# Nanobody variants against a Lysobacter thioesterase

The target is a thioesterase from Lysobacter: MQDVRAMLADHLDTIPMVRAMQVGLGDIEPARLVLHAPLAANLNDKGCAFGGSLVSLMTLAGWAWVTTRLHAAGFEGCEVFVADSQVQYLAPLWDDLIAEAVAAEGEDADAFLGTFAQRGKARITVEARVPLPEGGLATTMRARYVAFAKR

The starting nanobody, numbered sequentially rather than by an antibody scheme: EVQLLESGGGEVQPGGSLRLSCAASGFTFFYAGMSWYRQAPGKQREWVSTISFGGNTKYAESVKGRFTISRDNAKNTLYLQMSSLRAEDTAVYYCAKNRRRSLEGAESEEGVDYWGQGTLVTVKP

Predicted complex (target, then binder):
Amino acid sequence: MQDVRAMLADHLDTIPMVRAMQVGLGDIEPARLVLHAPLAANLNDKGCAFGGSLVSLMTLAGWAWVTTRLHAAGFEGCEVFVADSQVQYLAPLWDDLIAEAVAAEGEDADAFLGTFAQRGKARITVEARVPLPEGGLATTMRARYVAFAKR
Amino acid sequence: EVQLLESGGGEVQPGGSLRLSCAASGFTFFYAGMSWYRQAPGKQREWVSTISFGGNTKYAESVKGRFTISRDNAKNTLYLQMSSLRAEDTAVYYCAKNRRRSLEGAESEEGVDYWGQGTLVTVKP
């Protein structure tokens, strides 16, 4: 079975903007996926984290979480897209970026996989967040992802 | 409440090795930057090494090549592997949780959020 960390790293390395952000893989677990990026590569004009980088990192974390759920269930070569997202910017971040992605409350990852297996497509909502070093959250995202089976 | 509990100190011969551990609780460990500091008898506490949340490391010149900082996020544990120990390494070693998760600001005590109680390392003459 291909190592999921290596698979994700290969995907991320192909994306020029992900390389520019210097995105790194954190913890990869069934219930939670973490990505990170250095503040120095993701500054806004004020010297804190760029809002575009925050939403991009959270979107990538959600994408990676859905992709790893499909991979772990034996589905390879799937196409995963974000369909919509809603982002709240709660506080400026003056430190390195961490984005944590989980299934949104009320979502059933097994049901998502079952629908995908039956129909060759399925949707799932993901929640992602960027924590502050002092506690609390800098940004949050709720996003719906759509997965399609390989043709 | 934040707790940092060091262990692994003791006596060792010159050229020997020790591995220090720091069990962390009361905060989200894998989001935090962590450091080791040390205080020799009669001296001010000095920075030894820092590891960022993402695993990037930085070392004081006096320990480069001899000490290795690492972390195990699954066990909420910070480590310091010390080798080629010298008499001047004799000190109380402190685990520290940094205010920042990055390496920035970590070489100064002003960058430390919480301190452990310390563990004594004695390198015999």

All structures and changes in binding described here come from computation, not measurement.

## Step 1: S102R

Binder S102, in CDR3, hydrogen-bonds to target D95 through both backbone and side chain. If S102R is made, would you expect a stronger or weaker binder?

Weaker, by prediction, so the starting design remains the current lead. The variant cannot be placed reliably on the target. Arginine may seem a natural partner for aspartate, but it probably cannot reproduce serine's short-range hydrogen bond.

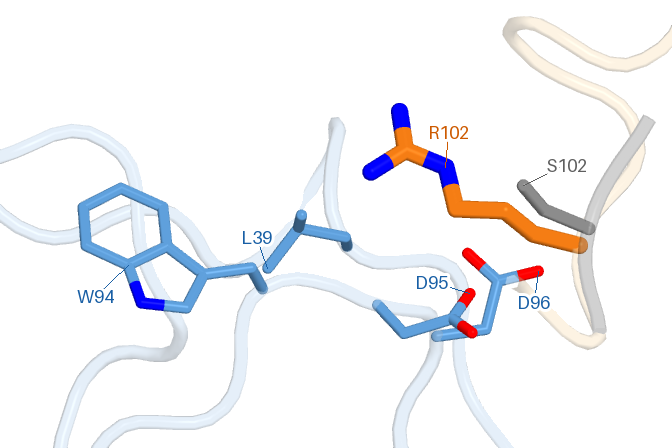
S102R, with the old side chain gray, the new one orange, and target L39, W94, D95 and D96 blue. The close-ups each come from a single predicted structure, whose polar contacts are dashed; the text counts only contacts that most of the models share.

## Step 2: R101M

Binder R101 lies against target D95, D96, I98 and P133. It hydrogen-bonds to the backbones of target D96 and P131, and through its own backbone to D95. Following R101M, how does binding compare with the current lead?

It is predicted to be worse, and R101 stays. No dependable complex emerges. Methionine is long and flexible but lacks arginine's charge and side-chain hydrogen-bond donors, which may explain the loss.

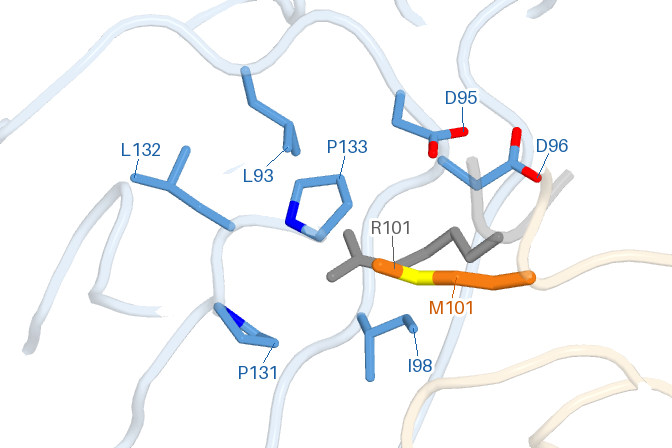
R101M beside target D95, D96, I98, P131 and P133.

## Step 3: G54I

Binder G54, in CDR2, has no lasting contact with the target. What does G54I do to recognition?

Predicted recognition improves greatly, and this variant becomes the current lead. I54 rests against target H36, although binder Y31 loses touch with target I98. The hydrophobic side chain plausibly covers histidine surface that glycine leaves exposed.

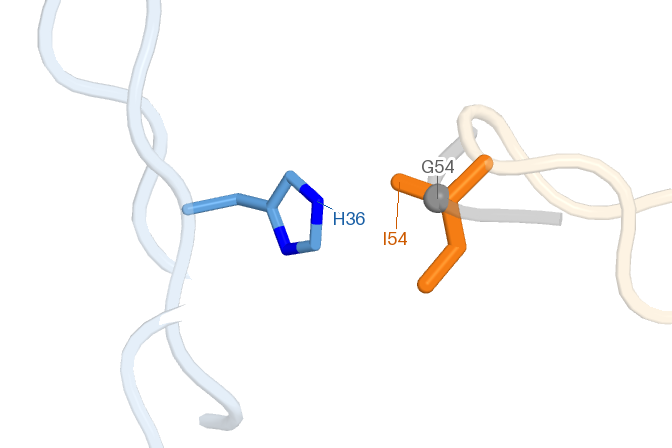
G54I beside target H36.

## Step 4: S102R

With I54 in place, binder S102 holds target D95 through a backbone hydrogen bond. Rank S102R against the current lead: which should bind more strongly?

The current lead is predicted to, so serine stays. R102 keeps the backbone bond and touches target D96, while binder Y31 regains target I98. These contacts do not explain the decline.

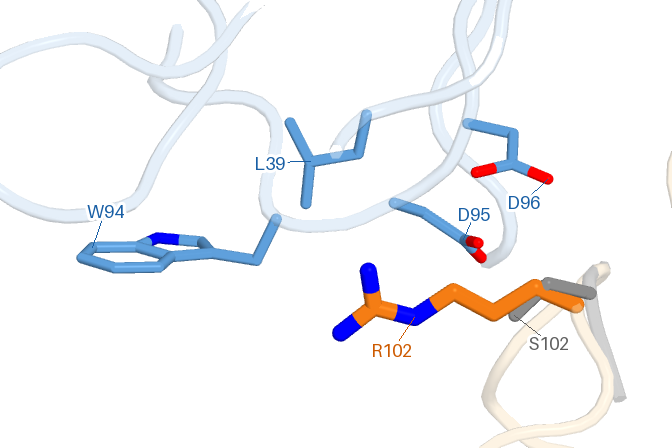
S102R beside target L39, W94, D95 and D96.

## Step 5: I54L+R100I

Binder I54 touches target H36, while R100, in CDR3, lies against target D95 and hydrogen-bonds to the backbone of target W94. Would I54L+R100I be expected to raise or lower binding?

Lower it sharply, the prediction says, and neither mutation is kept. L54 still meets H36 and I100 still meets D95, but the W94 bond disappears and binder F30 leaves target V34. Isoleucine may suit this polar spot poorly, though the leucine could share the blame.

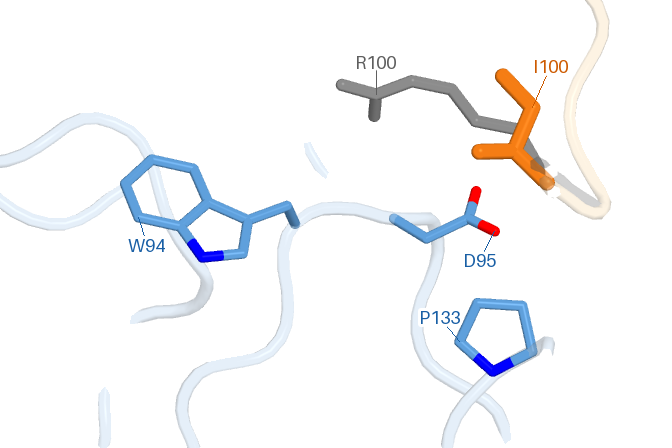
R100I beside target W94, D95 and P133.

## Step 6: K97R+R101W

In CDR3, K97 only grazes target P133, while R101 hydrogen-bonds to target D95, D96 and P131. If K97R+R101W is made, would you call the result stronger or weaker?

Far weaker in the prediction, so both are dropped. There is no trustworthy pose to inspect. A rigid indole is unlikely to replace arginine's hydrogen bonds, but its effect cannot be separated from that of K97R.

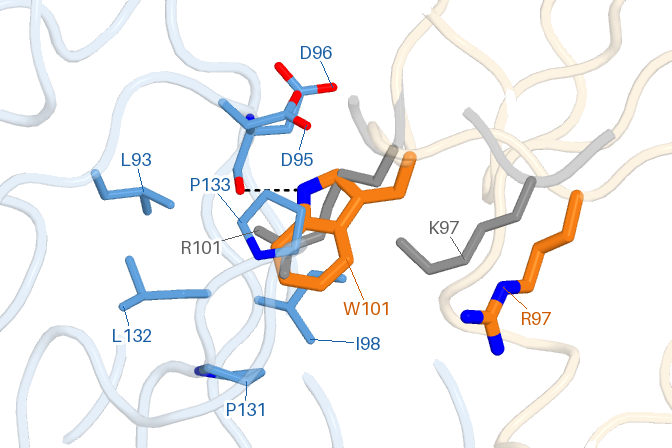
K97R+R101W beside target D95, D96, I98, P131 and P133.

## Step 7: R101Y+E110A

Binder R101 bridges the target loops carrying D96 and P133, whereas E110, also in CDR3, has no regular partner on the target. Following R101Y+E110A, how does the binder compare with the current lead?

It is computed to bind far worse and is set aside. Its placement is uncertain. Losing the arginine is a plausible cause, consistent with step 2, although E110A may contribute.

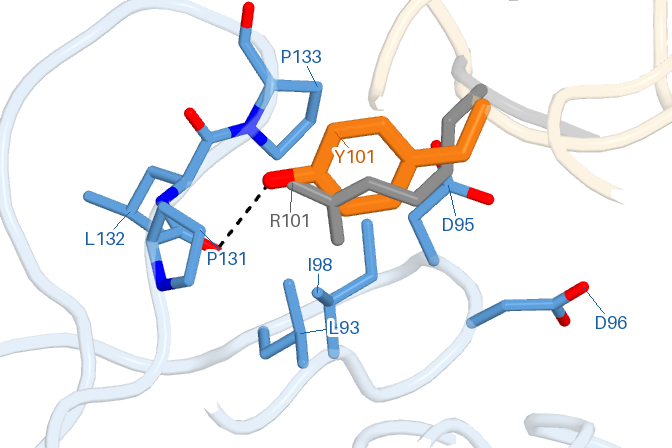
R101Y beside target D95, D96, I98, P131 and P133.

## Step 8: Y31S

Binder Y31, in CDR1, hydrogen-bonds to target E100 and leans on target P131. How does Y31S affect recognition?

Modelled recognition improves, and S31 joins I54 in the current lead. Serine gives up the E100 bond and sits against target I98 and P131. Binder T28 now reaches target P131, binder F30 reaches target E100, and framework N73 hydrogen-bonds to target D27.

In CDR3, R101 loses target I98 and S102 loses its backbone bond to target D95. The smaller side chain may let CDR1 settle closer to the target's strands, outweighing those losses.

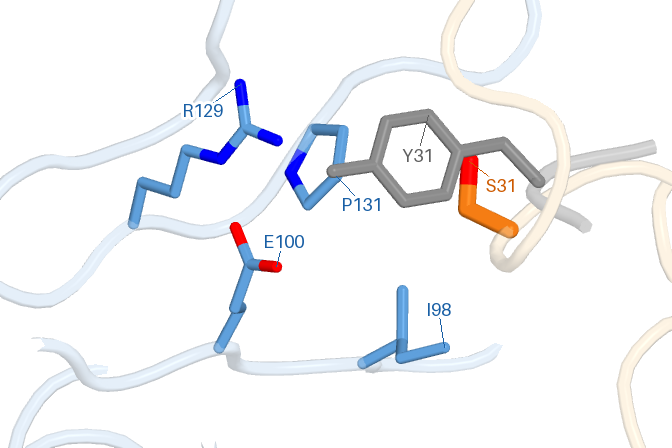
Y31S beside target I98, E100, R129 and P131.

## Step 9: R99K+R100E

Binder R99 brushes target D95 and P133, and binder R100 hydrogen-bonds to the backbone of target W94. Which should bind more strongly, R99K+R100E or the current lead?

The current lead, by a wide predicted margin, so both arginines stay. The variant yields no reliable binding arrangement. Glutamate near target D95 and D96 probably brings charge repulsion, though this step does not isolate it.

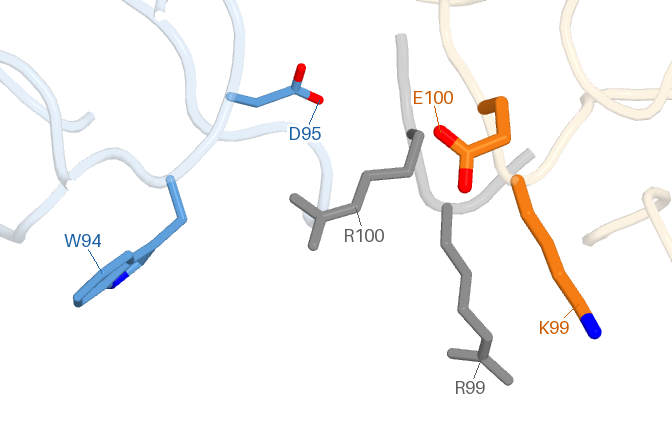
R99K+R100E beside target W94 and D95.

## Step 10: F30I+R100H

Binder F30, in CDR1, covers target V34, I98 and E100, while binder R100 bonds to the backbone of target W94. Is F30I+R100H likely to raise or lower binding?

It lowers predicted binding substantially and is not kept. I30 retains only target I98, H100 merely skims target D95, and binder N73 loses its bond to target D27. Reduced coverage of the strands and lost hydrogen bonding could both matter.

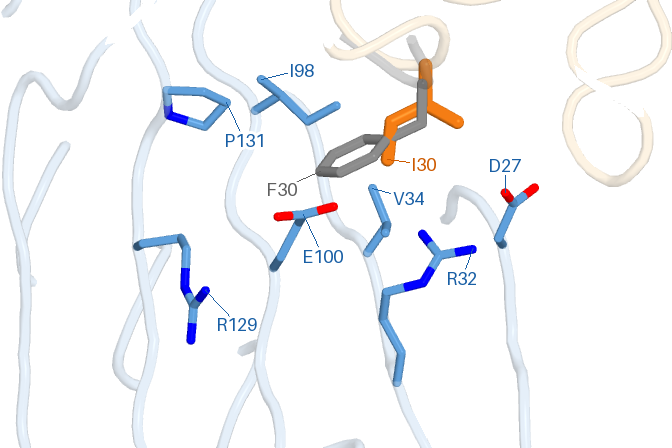
F30I beside target D27, R32, V34, I98 and E100.

## Step 11: T28W+F30W

In CDR1, T28 touches target P131, and F30 touches target V34, I98 and E100. Would T28W+F30W make a stronger or weaker binder?

A stronger one, as computed, and both mutations enter the current lead. W28 spreads over target R129, P131, G136 and L137. W30 keeps phenylalanine's partners and adds target R32 and P131. Broad indole rings probably suit these nonpolar side chains and arginine stems, though neither mutation can be credited alone.

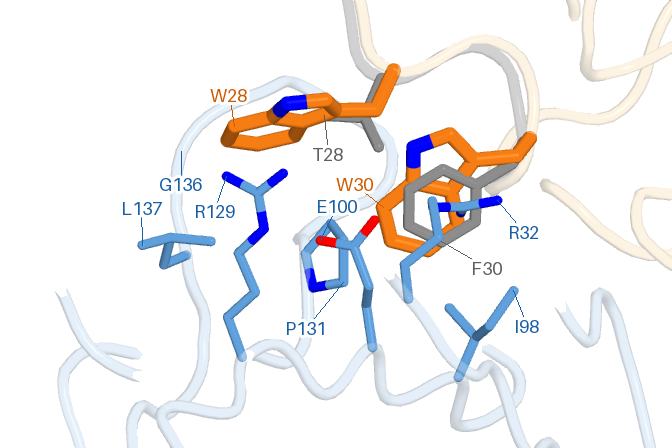
T28W+F30W beside target R32, I98, E100, R129, P131, G136 and L137.

## Step 12: S31Y+D113A

Binder S31 sits against target I98 and P131, while D113, in CDR3, makes no persistent target contact. After S31Y+D113A, how does binding compare with the current lead?

It is predicted to be worse, and the lead is unchanged. Y31 keeps serine's partners and hydrogen-bonds to target E100. Binder R99 gains a salt bridge with target E134, binder W30 meets target D27, and binder R101 regains target I98.

However, binder W28 loses target G136 and L137, and W30 loses target I98. Tyrosine may be displacing the tryptophans, although D113A complicates that reading.

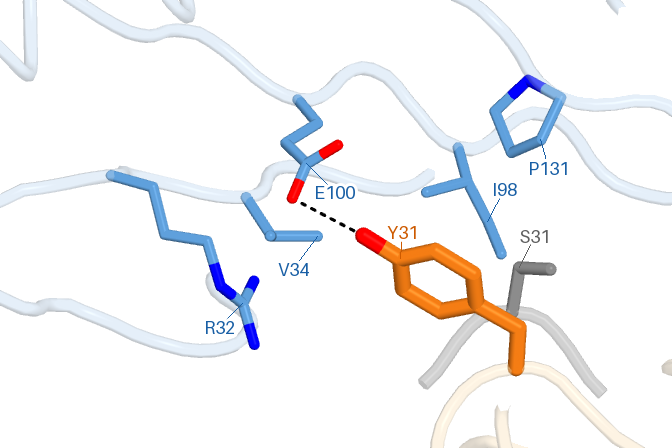
S31Y beside target R32, V34, I98, E100 and P131.

## Step 13: S31Y

Binder S31, which touches target I98 and P131, now changes by itself. What effect does S31Y have on recognition?

Predicted recognition suffers badly, so serine is retained. Y31 touches the same residues and binder R101 regains target I98, but binder W28 again loses target G136 and L137, and binder W30 loses target E100. With the mutation isolated, crowding within CDR1 becomes a more persuasive explanation.

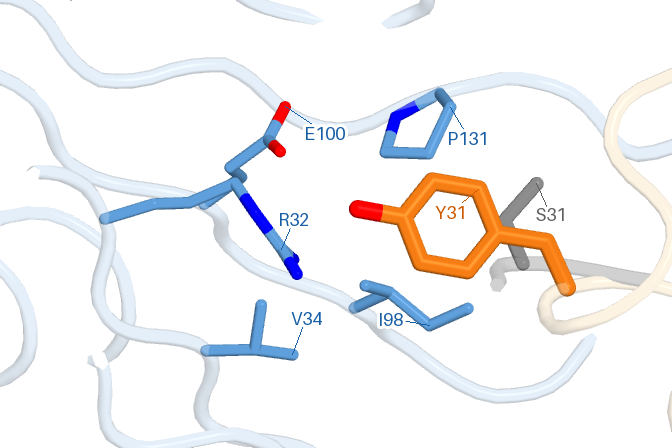
S31Y with target R32, V34, I98, E100 and P131 around it.

## Step 14: R101L

Binder R101 still rests on target D95, D96 and P133, with hydrogen bonds to target D95, D96 and P131. Rank R101L against the current lead: which comes out stronger?

The current lead is predicted to bind far more strongly and stays. The variant has no convincing position on the target. Like methionine, tryptophan and tyrosine, leucine lacks the charged guanidinium group that this acidic site and its backbone carbonyls appear to favor.

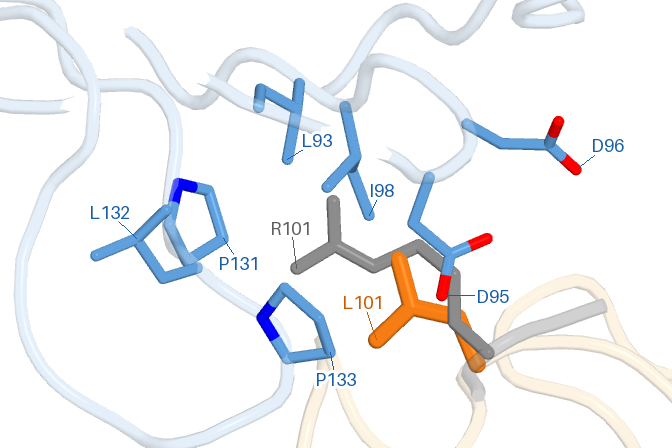
R101L beside target D95, D96, I98, P131 and P133.

## Step 15: W30S+S31Y

Binder W30 spans target R32, V34, I98, E100 and P131, and binder S31 shares the I98 and P131 contacts. Should W30S+S31Y raise or lower binding?

It is expected to lower it greatly, and the pair is discarded. S30 has no stable contact, while Y31 lies against target D27, V34 and I98 and hydrogen-bonds to D27's side chain and backbone. Binder W28 loses target R129, G136 and L137.

CDR3 gains contacts with target W94, D95 and I98, but these apparently cannot make up for the lost tryptophan packing. Either mutation may contribute.

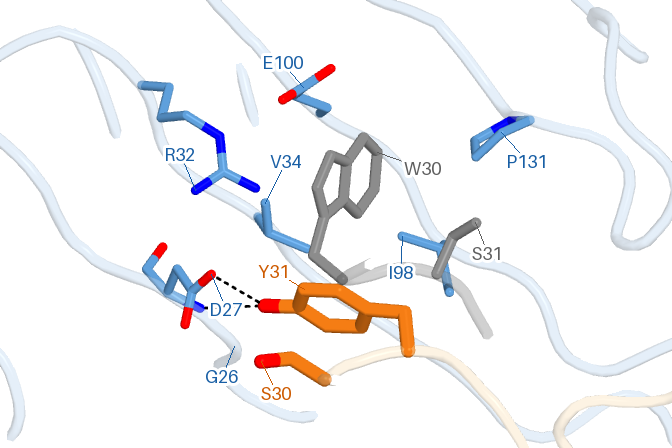
W30S+S31Y beside target D27, R32, V34, I98, E100 and P131.

## Step 16: D113A

Binder D113 has no sustained contact with the target. If D113A is made alone, would you call the result stronger or weaker?

Neither: predicted binding is comparable, and the current lead stands. A113 also stays clear of the target, which probably explains the indifference. This supports tyrosine as the main liability in step 12, although it leaves unclear why that pair fares less badly than S31Y alone.

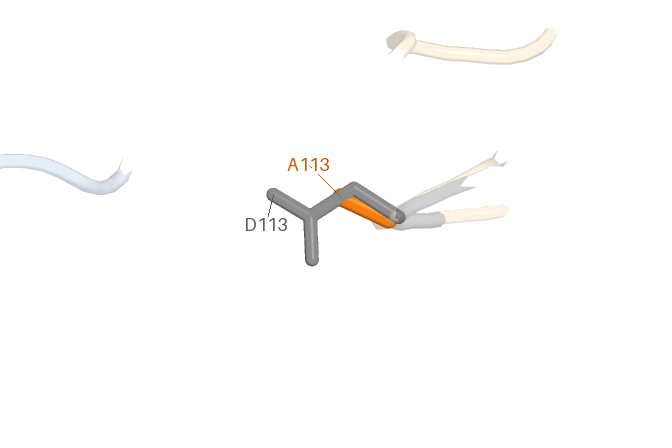
D113A, with no target residue close enough to be drawn.

## The resulting design

The best design comes from step 11 and carries T28W+F30W+Y31S+G54I. It is predicted to bind far better than the start, with moderate confidence in the modelled interface.

Its sequence: EVQLLESGGGEVQPGGSLRLSCAASGFWFWSAGMSWYRQAPGKQREWVSTISFIGNTKYAESVKGRFTISRDNAKNTLYLQMSSLRAEDTAVYYCAKNRRRSLEGAESEEGVDYWGQGTLVTVKP

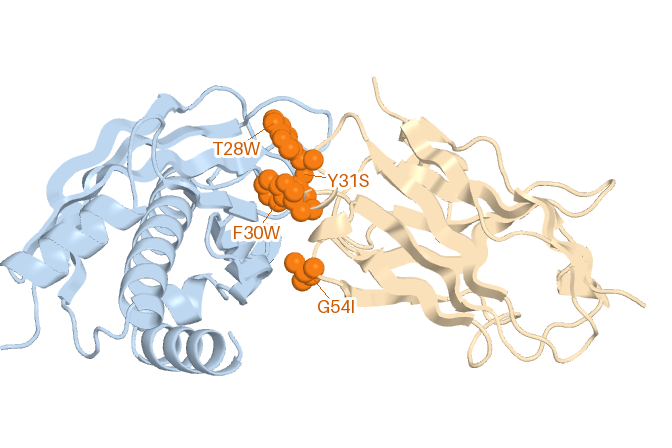
The whole final complex, with the target pale blue, the binder pale orange and side chains that differ from the start as orange spheres.

## What this target wants from a binder

In CDR1, the predictions favor large aromatics beside a small residue. Tryptophans at 28 and 30, introduced together, cover the target from R32 and V34 across to P131 and L137. Serine at 31 seems to leave them room.

In CDR2, they favor hydrophobic cover for target H36, with isoleucine at 54 much preferred to glycine. Binder F53, never varied, also lies on target H36, D96 and I98. Framework N73 adds a hydrogen bond to target D27.

In CDR3, they favor arginine at 101, bonding to the target backbone at D96 and P131. Binder R100, beside target D95, and binder K97, bonded to the backbone of target P133, also look worth keeping, though each changes only alongside another mutation.

The predictions argue against replacing binder R101, putting arginine at 102 or restoring tyrosine at 31. Less directly, they discourage shrinking position 30 or placing an acidic side chain near target D95 and D96.